# Antibody Fv mutations against a Vibrio metal-binding protein

The target is a metal-binding protein from Vibrio, or possibly one domain of it.

Target sequence: MSNSTHGHRVMELLRDSTLTLEALQQEVNHRFGASTRFHTCSQQDLTLTQLMTFLISKEKVVEVDAGLTLNQEKICHH

Starting Fv, numbered sequentially along each chain: VH: QVQLVQSGAEMKKPGASVKVSCKASGYSITRRLIHWVRQAPGQGLEWMGWIAAALNETNYAQKFQDWVTMTRDTSINTAYMELRLRSDDTAVYYCARDSTDDDGWASADWGQGTLVTVSS VL: DIQMTQSPSFLSASVGDRVTITCRASQGINNLLAWYQQKPGKAPKLLIYAASSLQRGVPSRFGGSGSGTEFTLTISSLQPEDFATYYCQQAIQFPLTFGPGTKVEIK

Structure prediction before any mutation:
Amino acid sequence: MSNSTHGHRVMELLRDSTLTLEALQQEVNHRFGASTRFHTCSQQDLTLTQLMTFLISKEKVVEVDAGLTLNQEKICHH
Amino acid sequence: QVQLVQSGAEMKKPGASVKVSCKASGYSITRRLIHWVRQAPGQGLEWMGWIAAALNETNYAQKFQDWVTMTRDTSINTAYMELRLRSDDTAVYYCARDSTDDDGWASADWGQGTLVTVSS
Amino acid sequence: DIQMTQSPSFLSASVGDRVTITCRASQGINNLLAWYQQKPGKAPKLLIYAASSLQRGVPSRFGGSGSGTEFTLTISSLQPEDFATYYCQQAIQFPLTFGPGTKVEIK
């Protein structure tokens, strides 16, 4: 399989920042490569949009007016 | 408390469309997926798809891919399912919010259901 | 797609009996299995998620177990209000799929 990056590493980009999905995609491409897929403990082979949909659906990420950011109350601490 | 309230029953002919609404209260629909699940009379449950209101993303079961459109209006906290009807689409249509604190897709919050009757 | 089966399709039991319903997945789903109760004319009610986690507000007589491909729902002491149809649902991947249901009648 090609590169697969754990979703926690994407969440780290949102720890102290709010980014639009477009800005997050650009940052992900820069850090991890444009062909990177994502995974979580339970999900495999995700695009960034699929990863963010998962994280939003589990309330780990929230949408605010300026974009996407972490929901500190729901973050898995490892 | 989270509540999902659906629009009322509909009677339609094959070839018509129906648009069922699902108004949420107690949370923003941008925080969780809204699933649509139907149940034909006397039958089991059939998942149709979901909408992720925050990103306006949808995922449809293959069977419904060319027939269903799921939308939302976040300003009134409401999701919609529109279906181009065929004669075998008589069912109760439910919206449901996935709502468990695990990595899976189970729903504790369900609308009351909307009966759509298709008769020719 | 993951196919779900349930057994039995129908059972009749007395108040106070221990009732066990089995659900089988066509492929591994880890512990991501949910159980729902549905009474006539009502929406499904979530009882169990993640195979064994009891949903808030659900009586403790309901329990779930299993992993991989085989799962059970147990009602430790059947009550008259437990007359319903019970569905399992794999919660791991789309399309989400449900078992065909187990109808429980009280003698």

All structures and mutation effects described here are computational predictions, not measurements.

## Round 1: D98V+W105Y

The heavy-chain pair D98V+W105Y has a strongly negative predicted effect, and the starting design is kept. In that design, CDR-H3 Asp98 grazes target Ser57 and Lys58, while Trp105 rests against target Phe54 and Lys58. The variant cannot be placed reliably on the target, so its contacts are unknown and neither mutation can be singled out.

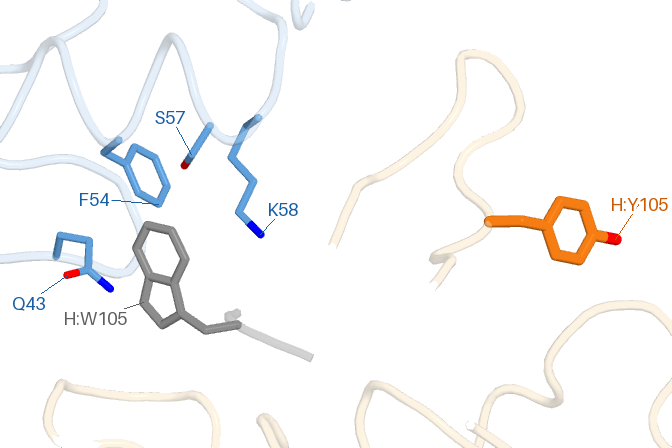
Heavy-chain W105Y laid onto the earlier pose near target Gln43, Phe54, Ser57 and Lys58, with the old side chain gray, the new one orange and target residues blue. Here and below, any dashes link polar atoms that lie close in one sampled model; only those that persist from model to model count as bonds in the text.

## Round 2: D98T+A108D

For heavy-chain D98T+A108D the predicted effect is positive, and both mutations are carried forward. Like the aspartate, Thr98 only skims target Ser57 and Lys58, and position 108 makes no consistent contact before or after.

The changes appear elsewhere in the heavy chain. The Ser99 backbone now hydrogen-bonds to target Lys58, and Thr100 settles against target Lys58 and Glu59. Arg32 loses a hydrogen bond to the target Ser57 backbone but escapes the like charges of target Lys58 and Lys74. The pair may therefore act by reseating the loops.

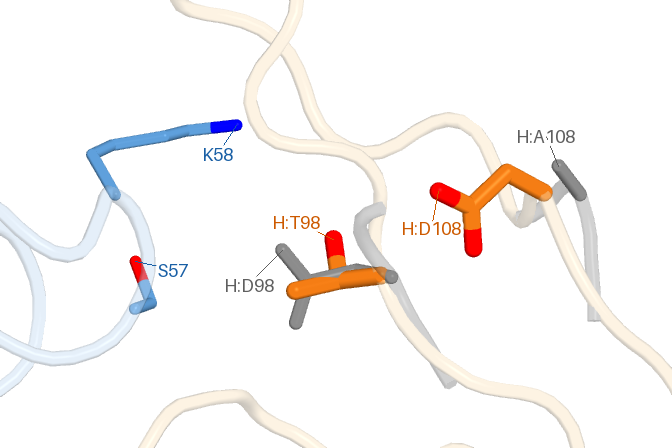
Heavy-chain D98T+A108D with target Ser57 and Lys58.

## Round 3: L33V

Heavy-chain L33V is predicted to be neutral and is not adopted. In CDR-H1, valine lies against target Ser57 as leucine does, suggesting that a shorter aliphatic side chain suffices. CDR-H3 gains polar contacts, including a salt bridge from Asp102 to target Lys58, while Asp103 leaves target Phe54, with no net benefit.

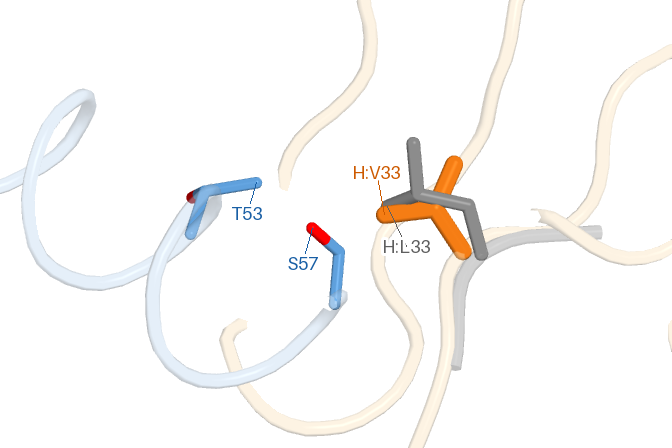
Heavy-chain L33V with target Thr53 and Ser57.

## Round 4: G104D

A negative effect is predicted for heavy-chain G104D, so glycine stays. The backbone at this CDR-H3 position hydrogen-bonds to target Lys58 with either residue, and the new carboxylate adds no salt bridge. Heavy-chain Asp102 loses its own backbone bond to that lysine, and Asp103 loses contact with target Phe54. A side chain here may crowd the loop or disfavor a turn that glycine permits.

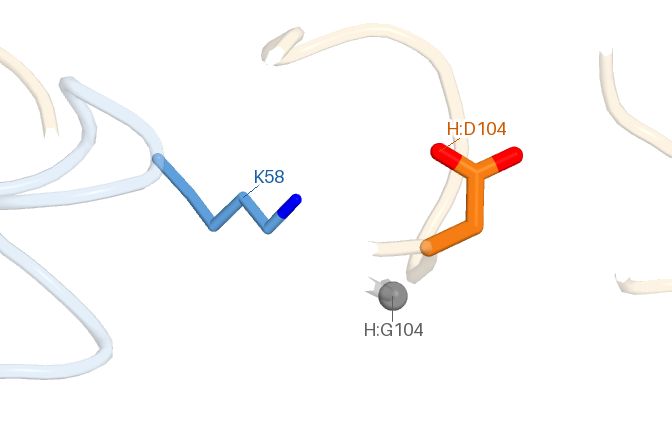
Heavy-chain G104D with target Lys58.

## Round 5: S99T

The predicted effect of heavy-chain S99T is negligible, and Ser99 is retained. This CDR-H3 residue bonds to target Lys58 through its backbone, which threonine does equally well. Heavy-chain Leu55 slips away from target Thr53 at no evident cost.

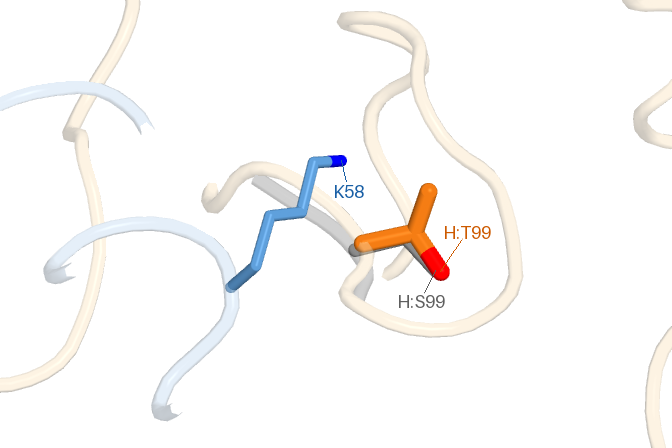
Heavy-chain S99T with target Lys58.

## Round 6: D102G+D103G

With heavy-chain D102G+D103G, the predicted effect is strongly negative and the pair is dropped. Position 102 keeps its backbone hydrogen bond to target Lys58. Position 103 trades packing against target Ser42 and Phe54 for backbone bonds to target Ser42 and Gln43, and heavy-chain Trp105 also reaches Gln43.

These contacts hardly account for so large a decline. Three consecutive glycines may leave CDR-H3 too flexible, and removing two carboxylates may weaken its attraction to the target lysines.

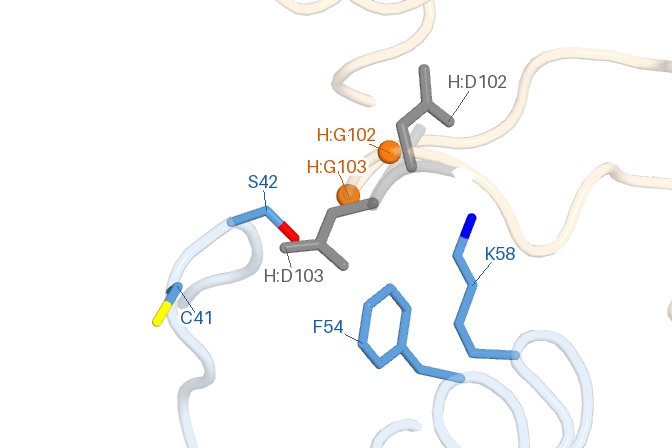
Heavy-chain D102G+D103G with target Cys41, Ser42, Phe54 and Lys58.

## Round 7: W50Y

Heavy-chain W50Y gives a neutral prediction and is set aside. Either aromatic ring at this CDR-H2 position covers Thr53 on the target helix. Heavy-chain Asp103 exchanges its packing against target Ser42 and Phe54 for a backbone bond to Ser42. Target Gln43 gains contact with heavy-chain Trp105 and a hydrogen bond to the light-chain Ile92 backbone.

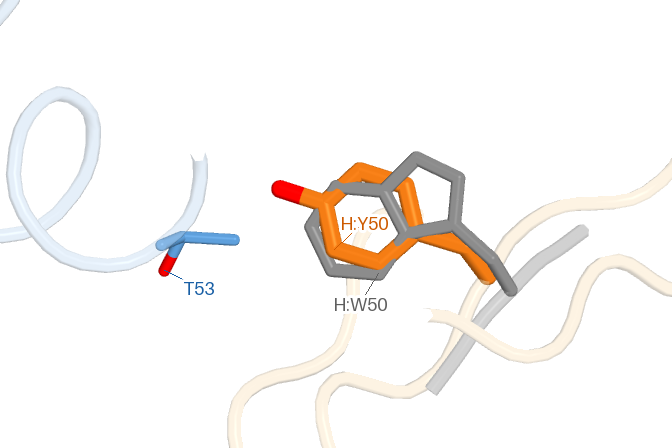
Heavy-chain W50Y with target Thr53.

## Round 8: W105F

Heavy-chain W105F has a positive predicted effect and joins the best design so far. Where tryptophan meets target Phe54, phenylalanine meets both Phe54 and Gln43. Heavy-chain Asp103 again swaps its packing for a backbone bond to target Ser42, and the light-chain Ile92 backbone bonds to target Gln43.

Much the same rearrangement brings no benefit in round 7. The gain therefore more plausibly comes from the compact, nonpolar ring fitting better between the target's helix and loop.

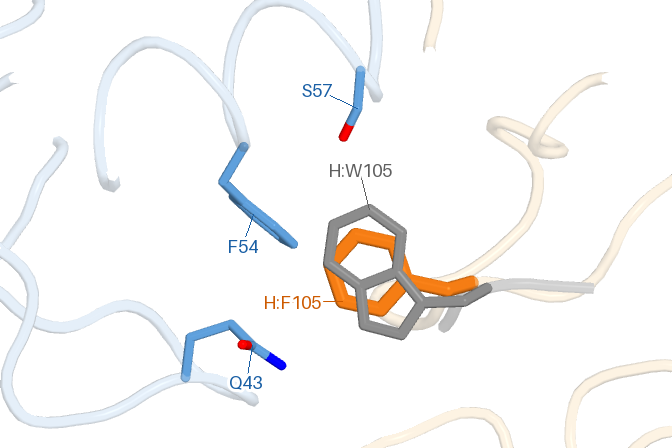
Heavy-chain W105F with target Gln43, Phe54 and Ser57.

## Round 9: L33R+A52V

The prediction for heavy-chain L33R+A52V is sharply negative, and neither mutation is kept. Beforehand, Leu33 sits against target Ser57, and Ala52 in CDR-H2 just reaches target Thr53. No dependable binding geometry emerges for the variant. A long cation near target Lys58 or a branched side chain close to the helix could be responsible.

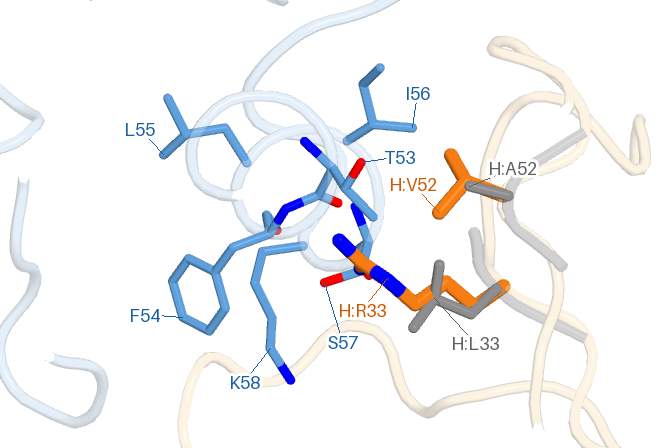
Heavy-chain L33R+A52V laid onto the earlier pose beside target residues Thr53 through Lys58.

## Round 10: T98D+T100Y

Heavy-chain T98D+T100Y is discarded, its predicted effect being strongly negative. The restored Asp98 forms a salt bridge with target Lys58, which Thr98 only skims. However, Thr100 nestles against target Lys58 and Glu59 and hydrogen-bonds to target Lys74, whereas Tyr100 merely brushes the lysines. Heavy-chain Leu55 also loses target Leu68.

Tyrosine may be too bulky for this site, although reversing D98T could also contribute. The new salt bridge does not compensate.

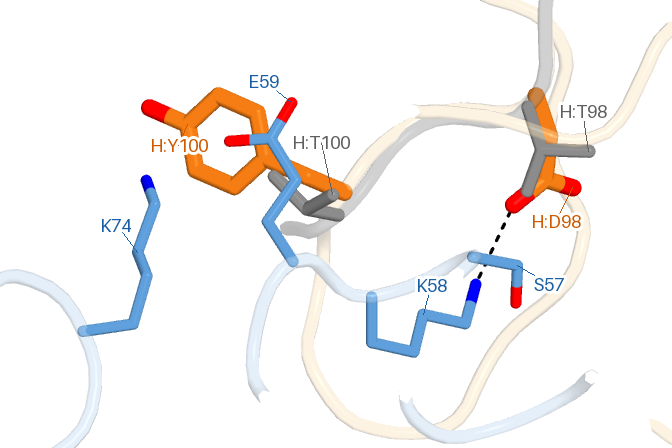
Heavy-chain T98D+T100Y with target Ser57, Lys58, Glu59 and Lys74.

## Round 11: T30R

Heavy-chain T30R leaves the prediction essentially unchanged and is not carried forward. At this CDR-H1 position, threonine and arginine alike have only marginal contact with target Ile56 and Glu63, and no salt bridge forms despite the complementary charge. Heavy-chain Leu55 loses touch with target Leu68.

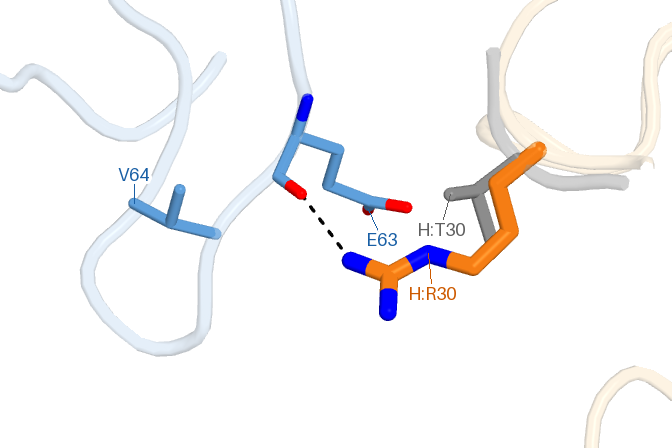
Heavy-chain T30R with target Glu63 and Val64.

## Round 12: S99N

For heavy-chain S99N the predicted effect is neutral, so serine remains. The backbone bond to target Lys58 persists, and heavy-chain Thr98 draws closer to target Ser57. Serine, threonine and asparagine all perform similarly, consistent with a position that works through its main chain.

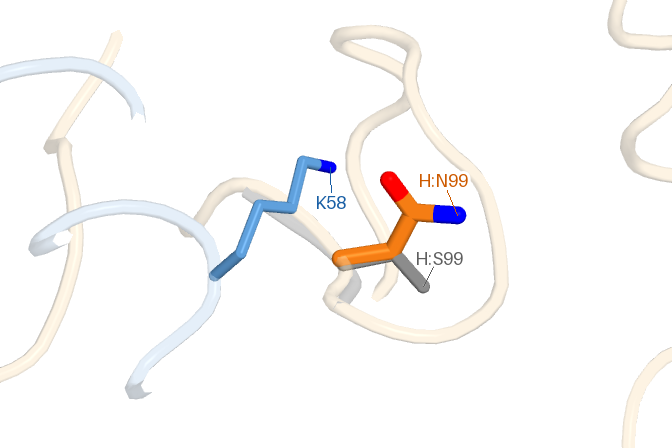
Heavy-chain S99N with target Lys58.

## Round 13: A54G+G104L

A strongly negative effect is predicted for heavy-chain A54G+G104L, which is rejected. In the best design so far, CDR-H2 Ala54 tucks against target Ile56 and Glu63, and the Gly104 backbone bonds to target Lys58. The variant's placement is too uncertain to assign contacts. Leucine may disturb CDR-H3 as aspartate appears to in round 4, but losing the alanine methyl could matter too.

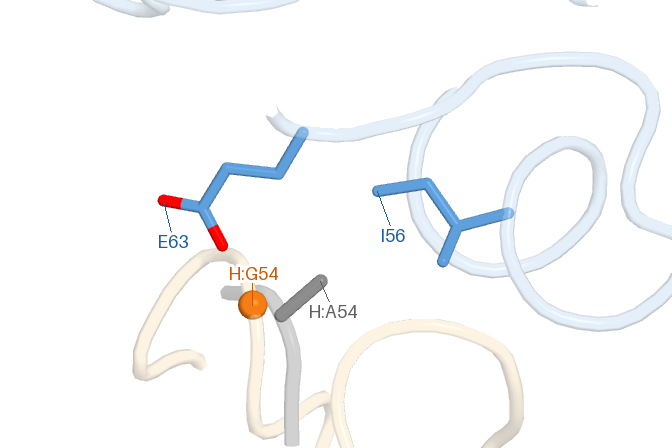
Heavy-chain A54G with target Ile56 and Glu63.

## Round 14: A54H+D103Y

Heavy-chain A54H+D103Y also has a strongly negative predicted effect and goes no further. His54 keeps alanine's contacts with target Ile56 and Glu63 and adds a hydrogen bond to Glu63, while heavy-chain Glu57 gains one to target Thr53. However, heavy-chain Leu55 loses target Met52, Ile56 and Leu68, and Tyr103 lacks the backbone bond that Asp103 makes to target Ser42.

The larger histidine may lift Leu55 off its hydrophobic patch, though the cost cannot be divided between the two mutations.

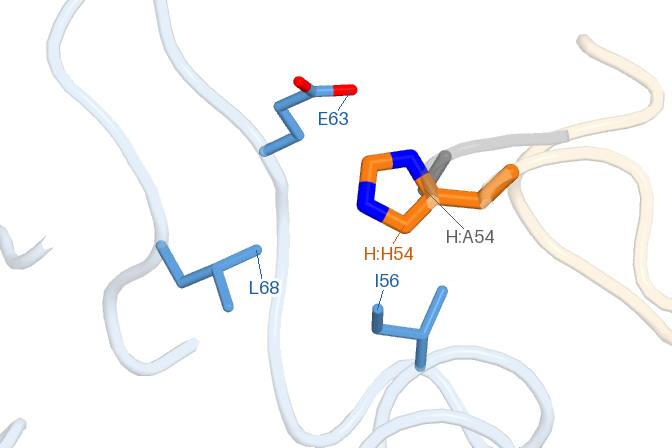
Heavy-chain A54H with target Ile56, Glu63 and Leu68.

## Round 15: T30R+A52N

The predicted effect of heavy-chain T30R+A52N is positive, and the pair enters the best design so far. Arg30 turns threonine's marginal contact into a salt bridge with target Glu63. Asn52 presses against and hydrogen-bonds to target Thr53, which alanine scarcely reaches. Heavy-chain Arg32 gains a backbone-to-backbone bond with target Ile56, while heavy-chain Leu55 gives up target Met52 and Thr53.

Because T30R alone is neutral in the same background, A52N makes the difference, perhaps by seating the loops so that Arg30 can reach Glu63. Whether it would help without Arg30 is untested.

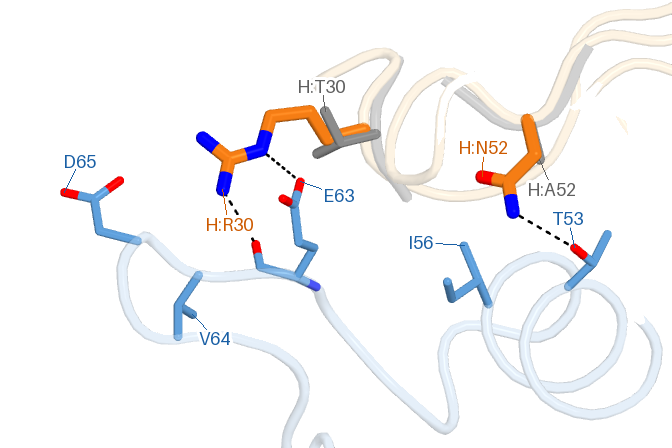
Heavy-chain T30R+A52N with target Thr53, Ile56, Glu63, Val64 and Asp65.

## Round 16: T100V+G104P

Heavy-chain T100V+G104P yields a strongly negative prediction and is not kept. Before mutation, Thr100 contacts target Lys58 and Glu59, and the Gly104 backbone bonds to Lys58. The variant has no trustworthy modelled arrangement. Valine removes a hydroxyl from charged surroundings and proline restricts the backbone, and either could unsettle CDR-H3.

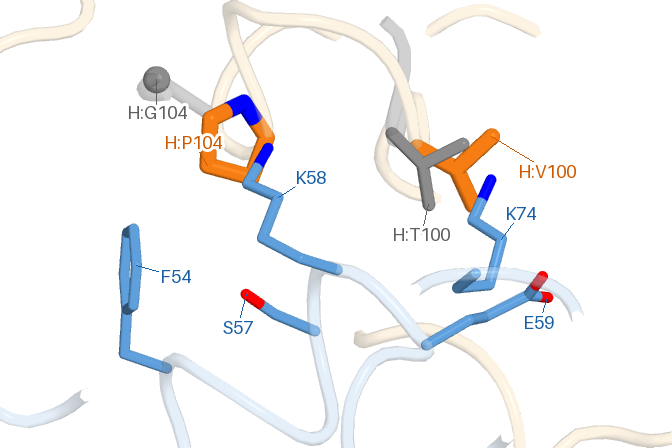
Heavy-chain T100V+G104P laid onto the earlier pose near target Phe54, Ser57, Lys58, Glu59 and Lys74.

## Final design and target preferences

The best design overall comes from round 15 and carries heavy-chain T30R+A52N+D98T+W105F+A108D. It has a confidently modelled interface and is predicted to be far better than the starting Fv.

Final sequence: VH: QVQLVQSGAEMKKPGASVKVSCKASGYSIRRRLIHWVRQAPGQGLEWMGWINAALNETNYAQKFQDWVTMTRDTSINTAYMELRLRSDDTAVYYCARTSTDDDGFASDDWGQGTLVTVSS VL: DIQMTQSPSFLSASVGDRVTITCRASQGINNLLAWYQQKPGKAPKLLIYAASSLQRGVPSRFGGSGSGTEFTLTISSLQPEDFATYYCQQAIQFPLTFGPGTKVEIK

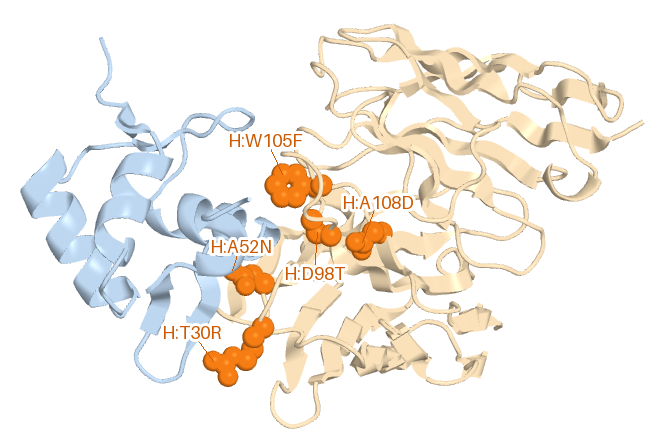
The final complex, with the target pale blue, the binder pale orange and side chains that differ from the start as orange spheres.

The predictions favor a binder that follows the target helix from Thr49 to Lys58, mainly with its heavy chain. Target Lys58 is held by backbone hydrogen bonds from heavy-chain Ser99, Asp102 and Gly104, with the small, polar Thr100 alongside. Position 99 accepts several small polar residues, whereas every variant replacing Gly104 fares worse. Thr98 and Asp108 are favored as a pair.

Along the helix, the predictions favor phenylalanine at heavy-chain 105 against target Phe54 and Gln43, tryptophan or tyrosine at 50 over target Thr53, and leucine or valine at 33 against target Ser57. Heavy-chain Ala54 and Leu55 supply nonpolar contact with target Ile56, and Leu55 also reaches target Leu68. Heavy-chain Arg31 and Arg32 pair with target Glu59. Arg30 pairs with target Glu63 when Asn52 is present to hydrogen-bond to target Thr53. The light chain contributes through the Ile92 backbone at target Gln43.

The predictions disfavor side chains at heavy-chain 104 and glycines at both 102 and 103. On the weaker evidence of paired mutations, they also disfavor bulky residues at 54, 100 and 103 and arginine at 33. An added salt bridge or hydrogen bond is not enough by itself, particularly when existing packing is lost.